A glutamine at the end of a helix, just before a short loop, marks a site lined with leucines, alanines and charged residues. It belongs to the target, a minichromosome maintenance (MCM) C-terminal domain-containing protein from Thermoprotei, of which this sequence may be one domain.

Target: MEEAVELARSELENFLATRVSRRYRLVLKLLAQGVREWGRLKRALEDAEGRELSDRVLHEILHQLRNHSIVDEENNFTDPVVRRAALRL

The binder is a 120-residue nanobody, numbered sequentially along its chain.

Starting design: EVQLAESGGGLVEPGGSLRLSCAASGRTSTIIIMGWGRQAPGKQRELVATILADDTTDYVDSVKGRFTISRDNAKNTVYLQMNSLKPEDTAVYYCNAKILSLNDPDKDSWGQGTQVTVSS

Folding the sequences together gives this model.
Amino acid sequence: MEEAVELARSELENFLATRVSRRYRLVLKLLAQGVREWGRLKRALEDAEGRELSDRVLHEILHQLRNHSIVDEENNFTDPVVRRAALRL
Amino acid sequence: EVQLAESGGGLVEPGGSLRLSCAASGRTSTIIIMGWGRQAPGKQRELVATILADDTTDYVDSVKGRFTISRDNAKNTVYLQMNSLKPEDTAVYYCNAKILSLNDPDKDSWGQGTQVTVSS
Repeated sequence: MEEAVELARSELENFLATRVSRRYRLVLKLLAQGVREWGRLKRALEDAEGRELSDRVLHEILHQLRNHSIVDEENNFTDPVVRRAALRL
Repeated sequence: EVQLAESGGGLVEPGGSLRLSCAASGRTSTIIIMGWGRQAPGKQRELVATILADDTTDYVDSVKGRFTISRDNAKNTVYLQMNSLKPEDTAVYYCNAKILSLNDPDKDSWGQGTQVTVSS
């Protein structure tokens, strides 16, 4: 149980290591705590960075998370073990 | 910036109840986890209860079944209902918020604290 969550966390870190933008980590943290709606996600990122962000930035991040089967089209984690791992990021 | 203001502390007899409140203001959209910590005299501060944006909650074993964390999103307010209080629960209770930050993965904010004293 704990071993599975730690393995999933290590795999998330590997995914993040291939990404230049630190925003992937922030979006994963938001999704893990249940912030899934576009407007809330975008506002949280903008507030964390202190500036406005284009829609393209968030669209690309969510697109990549979906392409790697980390989340589904409704921005739910496909695996609850991975969600618990994301809470540890 | 996020500001947290606690209220509701006081003196209560063993077995009694108190309800703490924490009002959050400022850049509240950056809050990812809310919670309550406590610091007894001579001890380190410890988190005792947390609540996520989807209302998922977690507690340390020493308060499970006695403390309940909840949230009123319309008021940006988090509560801690403390029942069956014991002398061991005597501490300053602090509201805590984990803050989303690009540069500091462990950023949080703490309130000023409210004293809870459980004594005969």

All structures and binding effects here are computed, not measured. Each mutant carries one binder edit and is compared with the running best, initially the starting design.

Problem: What does L to F at position 100, in CDR3, do?

Solution: The mutant is expected to be a weaker binder. Leucine nestles among target L26, K29, L30 and A48, whereas phenylalanine yields no reliable model of the complex. A rigid ring may fit this largely nonpolar patch poorly.

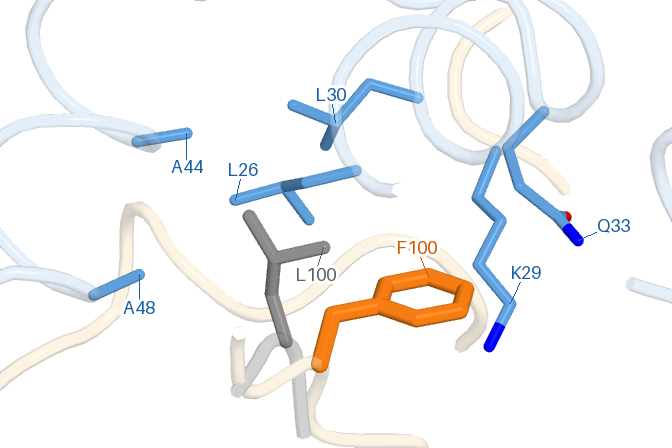
L to F at binder position 100 near target L26, K29, L30 and A48, with the old side chain gray, the new one orange and the target's residues blue. These views use one predicted model apiece and draw its polar contacts as dashes; the discussion ignores those that don't recur across predictions.

Problem: What follows from S to A at position 101, in CDR3?

Solution: Expected binding is about the same, so the serine stays. It only grazes target L26, and alanine brushes L26 and A48. The hydroxyl seems to contribute little.

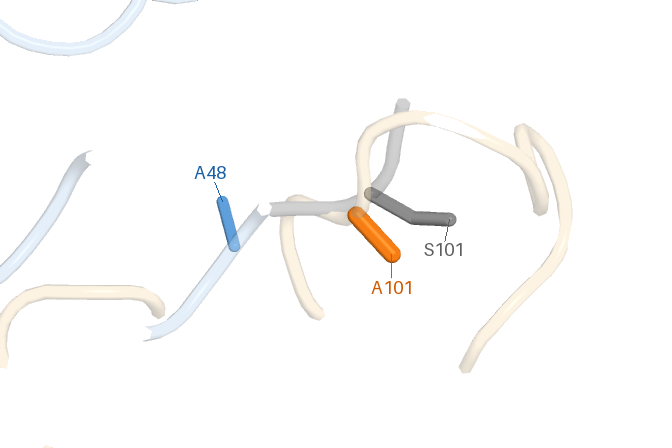
S to A at binder position 101, with target A48.

Problem: How does L to M at position 100 fare?

Solution: A weaker binder is expected. Leucine's contacts with target L26, K29, L30 and A48 give way to an uncertain binding arrangement. Methionine is also nonpolar and similar in size, which suggests that leucine's branched shape matters.

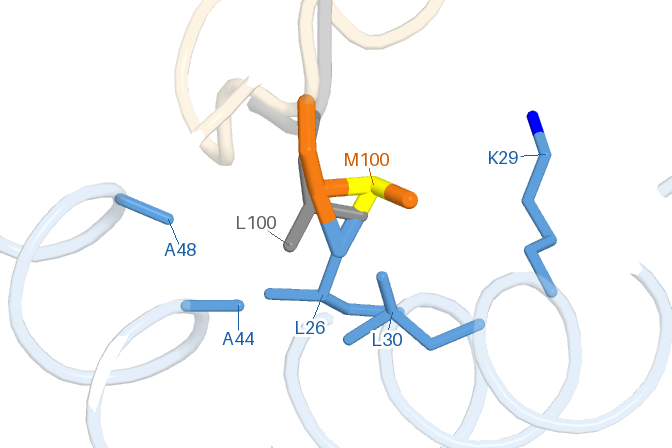
L to M at binder position 100, with target L26, K29, L30 and A48.

Problem: What happens with R to I at position 27, in CDR1?

Solution: The mutant is expected to bind about as well, and the edit is not kept. Arginine's salt bridge to target D47 disappears, and isoleucine finds no lasting partner. The nanobody shifts: its L102 takes over from L100 against target A48, its I33 meets target Q33, and its D106 forms a salt bridge with target K29. These gains may offset the loss.

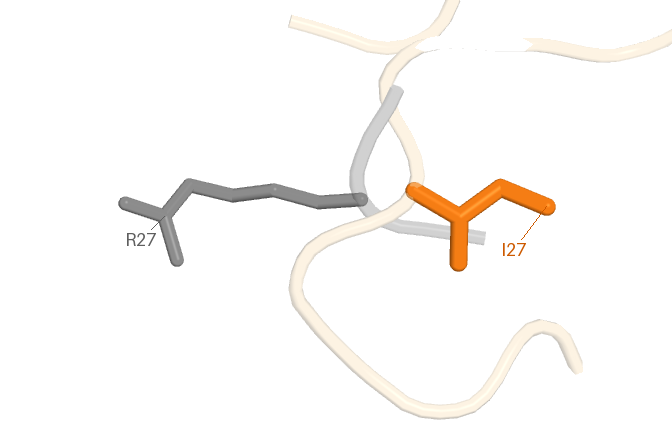
R to I at binder position 27, with the old binder overlaid on the new placement and no target residue close enough to draw.

Problem: What is the effect of L to N at position 102, in CDR3?

Solution: This mutant is expected to be a weaker binder. Leucine lies against target R22, L26 and E49 and makes a backbone hydrogen bond to R22. With asparagine the complex cannot be modelled confidently, perhaps because a short polar amide covers this surface poorly.

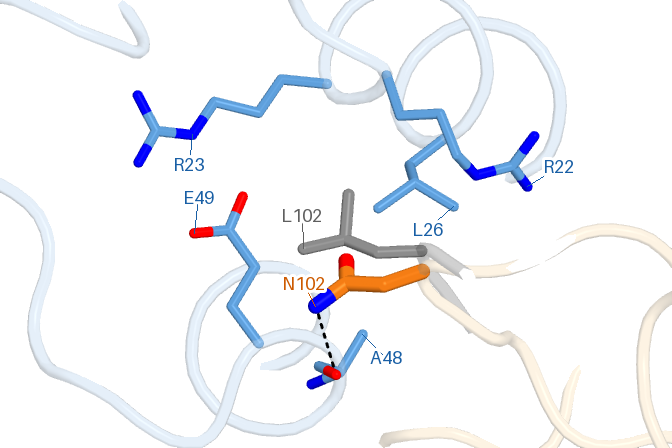
L to N at binder position 102, with target R22, L26 and E49.

Problem: What about L to K at position 102?

Solution: The expectation is a weaker binder. Lysine could in principle pair with target E49, but no dependable arrangement replaces leucine's contacts. Its positive charge may be unwelcome beside target R22 and the nonpolar L26.

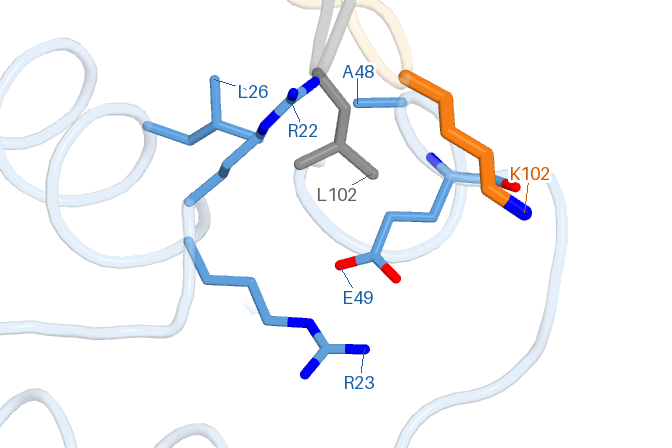
L to K at binder position 102, overlaid on the earlier design's placement, with target R22, L26 and E49.

Problem: How does T to G at position 30, in CDR1, affect the design?

Solution: It is expected to make a weaker binder. Threonine rests on target D47 and A48, while glycine leaves the nanobody's placement in doubt. Losing the side chain probably removes packing and may loosen the loop.

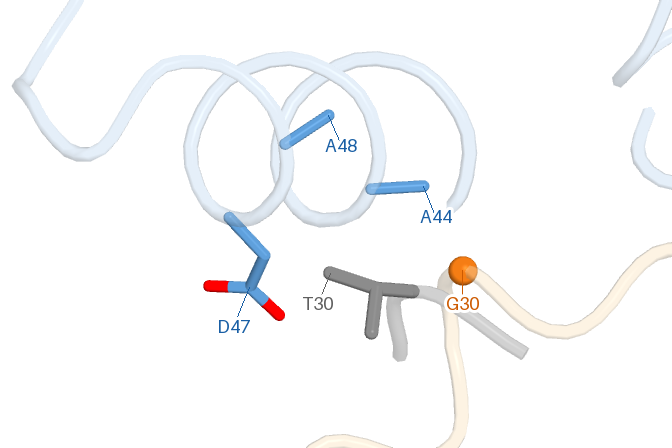
T to G at binder position 30, with target D47 and A48.

Problem: What does L to M at position 102 bring?

Solution: Predicted binding is essentially unchanged, and leucine remains. Methionine keeps both the packing against target R22, L26 and E49 and the backbone hydrogen bond to R22. A sizeable nonpolar side chain appears sufficient.

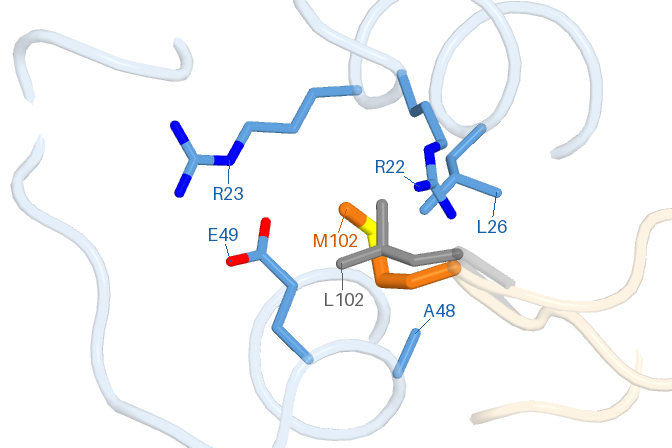
L to M at binder position 102, with target R22, L26 and E49.

Problem: How does D to Q at position 54, in CDR2, turn out?

Solution: The mutant is expected to be a weaker binder, with no well-defined complex. Aspartate only skims target R83, so direct contact explains little. Its negative charge may still attract that arginine, which neutral glutamine cannot do as well.

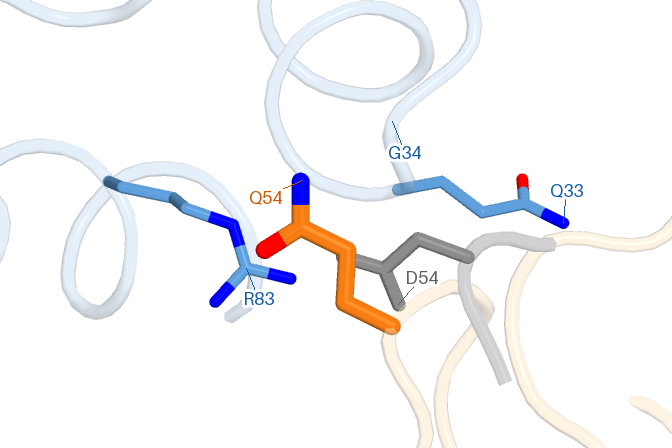
D to Q at binder position 54, with target Q33, G34 and R83.

Problem: What comes of I to L at position 32, in CDR1?

Solution: The mutant is expected to be a stronger binder and becomes the running best. Isoleucine hardly reaches target K29 and Q33, but leucine settles against both and gains a backbone hydrogen bond to Q33. Branching farther from the backbone apparently suits the space along this helix.

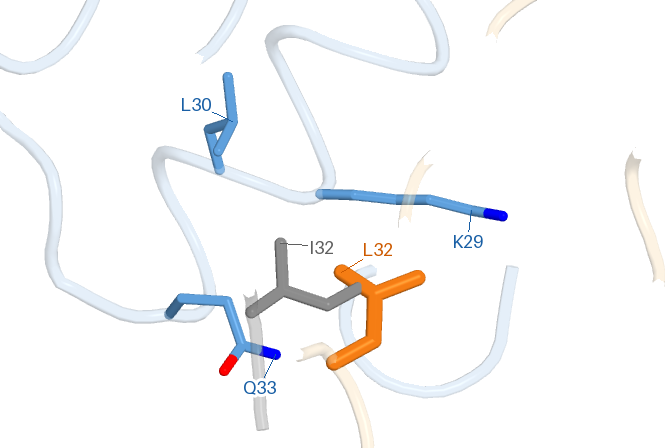
I to L at binder position 32, with target K29, L30 and Q33.

Problem: What does D to N at position 54 do?

Solution: A much weaker binder is expected. In the running best, aspartate now forms a salt bridge with target R84 and leans on L87. Asparagine has nearly the same shape yet gives no trustworthy complex. Together with the glutamine result, this points to a need for negative charge.

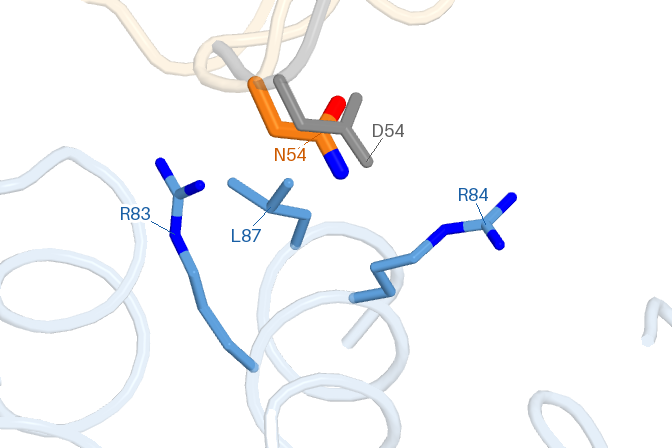
D to N at binder position 54, overlaid on the earlier design's placement, with target R83, R84 and L87.

Problem: How does L to Y at position 102 compare?

Solution: The two are expected to bind similarly, so the running best stands. Tyrosine preserves leucine's packing on target R22, L26 and E49, along with the backbone hydrogen bonds to R22 and, in this design, A48. There seems to be room for a ring, but no clear reward.

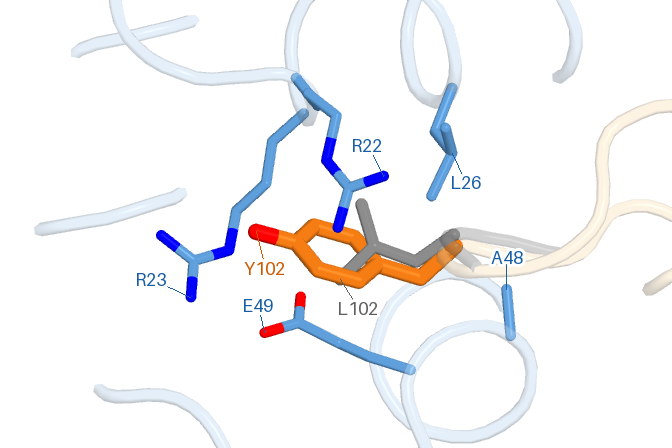
L to Y at binder position 102, with target R22, L26, A48 and E49.

Problem: What happens with L to G at position 102?

Solution: The mutant is expected to be a far weaker binder, and its placement is unresolved. Glycine could still make backbone hydrogen bonds, but has no side chain to cover target R22, L26 and E49. That packing probably helps hold the loop in place.

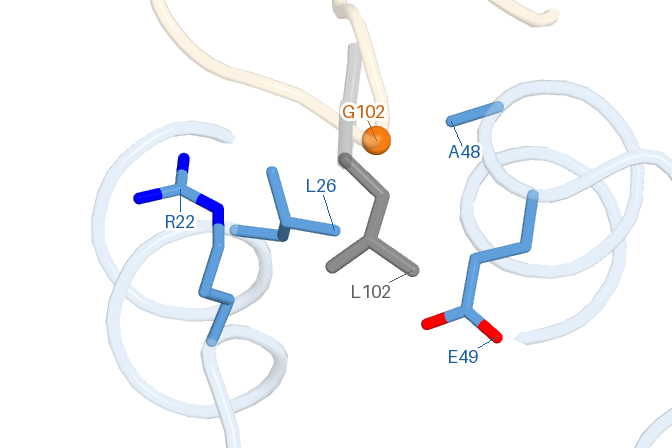
L to G at binder position 102, with target R22, L26, A48 and E49.

Problem: What is the effect of L to R at position 100?

Solution: Expect a much weaker binder. No convincing complex emerges once leucine leaves target L26, K29, L30 and A48. Arginine likely misfits in both shape and chemistry, bringing a long, positively charged side chain to a nonpolar patch beside a lysine.

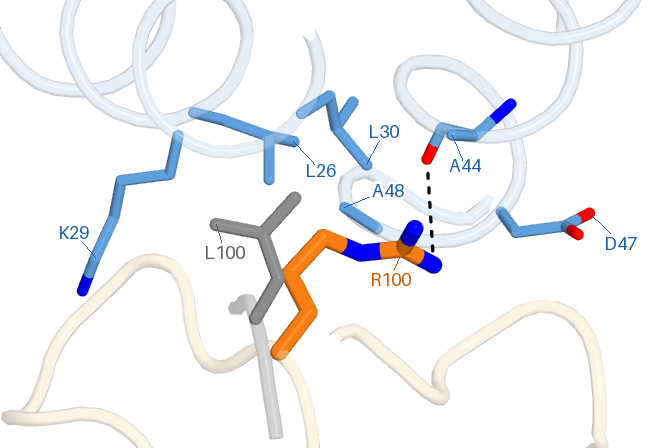
L to R at binder position 100, with target L26, K29, L30 and A48.

Problem: What follows from A to F at position 53, in CDR2?

Solution: The mutant is expected to be a much stronger binder and is the new running best. Alanine touches only target Q33. Phenylalanine spreads across Q33, G34, V35 and R40, and its backbone hydrogen-bonds to that of Q33. The ring plausibly covers loop surface that a methyl group leaves bare.

Other contacts adjust. Binder R27 gains a hydrogen bond to the backbone of target D47, while binder S29 and T30 gain packing on target R43 and A48, respectively. Binder L32 loses its hydrogen bond to target Q33, and binder L102 loses its bond to target A48 and its packing on E49.

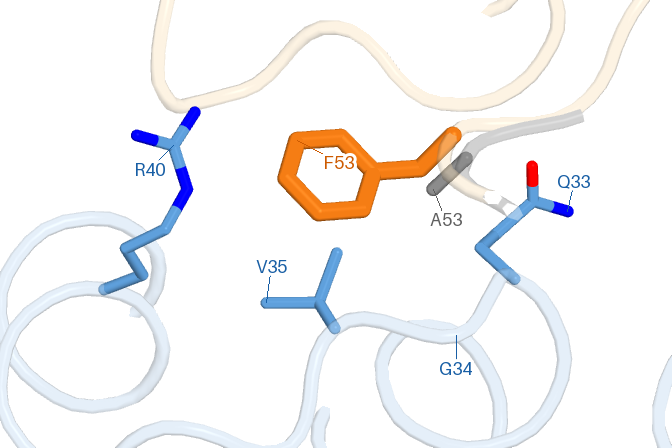
A to F at binder position 53, with the old binder overlaid on the new placement and target Q33, G34, V35 and R40.

Problem: How does L to R at position 32 fare?

Solution: This one is expected to be a weaker binder. Leucine now sits against target L30 and Q33, whereas arginine keeps Q33 but trades L30 for K29. Exchanging a nonpolar neighbor for one of like charge may account for the decline.

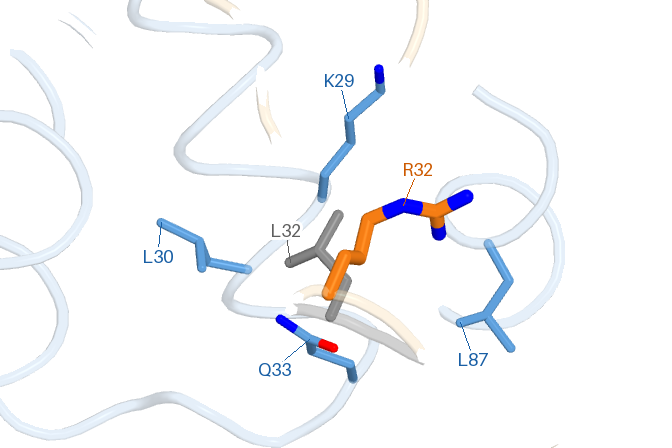
L to R at binder position 32, with target K29, L30 and Q33.

Problem: What about L to W at position 100?

Solution: A far weaker binder is the expected result. Leucine is now surrounded by target L26, K29, L30, A44 and A48, and with tryptophan the model cannot settle on a complex. The double ring is probably too bulky for a space that seems tailored to leucine.

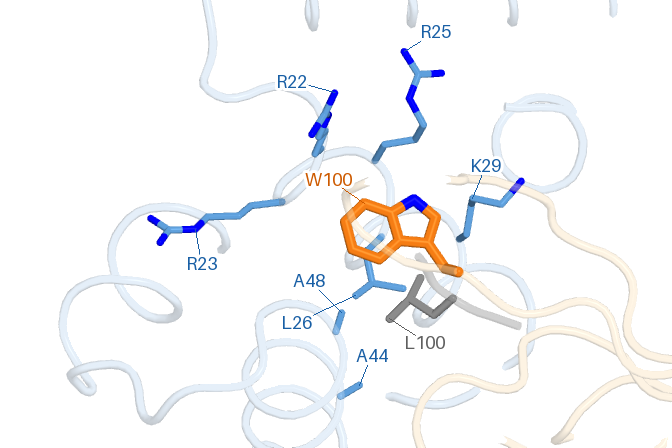
L to W at binder position 100, with target L26, K29, A44 and A48.

Problem: What does I to T at position 33, in CDR1, do?

Solution: The mutant is expected to be a stronger binder and becomes the running best. Threonine retains isoleucine's backbone hydrogen bond to target Q33 and adds a side-chain bond, its hydroxyl presumably suiting the glutamine's amide. Binder L52 also gains packing on target Q33, while binder F53 and P105 gain backbone hydrogen bonds to target Q33 and K29, respectively.

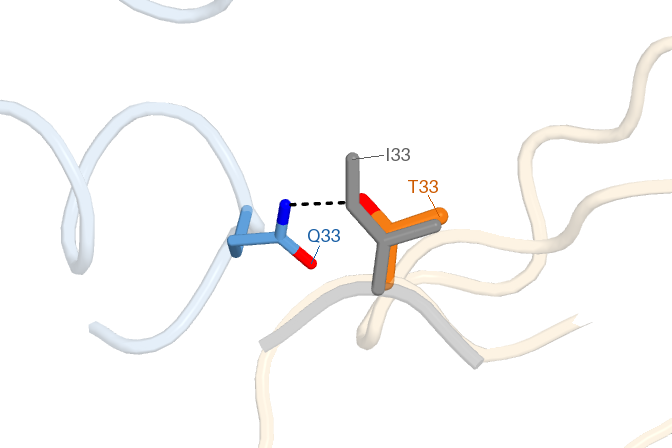
I to T at binder position 33, with target Q33.

The best design overall carries I to L at position 32, I to T at position 33 and A to F at position 53. It is expected to be a much stronger binder than the starting design, and its interface is modelled with confidence.

Final design: EVQLAESGGGLVEPGGSLRLSCAASGRTSTILTMGWGRQAPGKQRELVATILFDDTTDYVDSVKGRFTISRDNAKNTVYLQMNSLKPEDTAVYYCNAKILSLNDPDKDSWGQGTQVTVSS

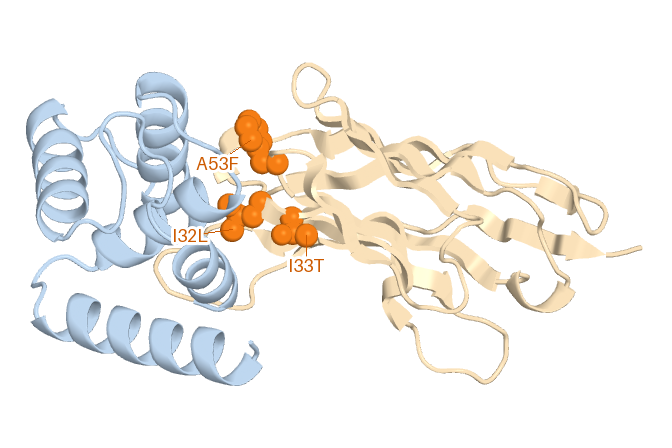
The whole final complex, with the target pale blue, the binder pale orange and the side chains that differ from the start as orange spheres.

The predictions favor a binder that surrounds target Q33, with leucine at position 32 for packing, threonine at 33 for hydrogen bonding and phenylalanine at 53 to cover the adjoining loop. They favor aspartate at binder position 54, facing target R83 and R84, and threonine over glycine at 30, against target D47 and A48. In CDR3, they favor leucine at 100 in the patch around target L26 and L30, and a large uncharged side chain such as leucine, methionine or tyrosine at 102, over target R22 and L26. Binder positions 27 and 101 tolerate the edits tried.

The predictions argue against aromatic rings, methionine or arginine at binder position 100, neutral amides at 54, arginine at 32, and glycine, asparagine or lysine at 102.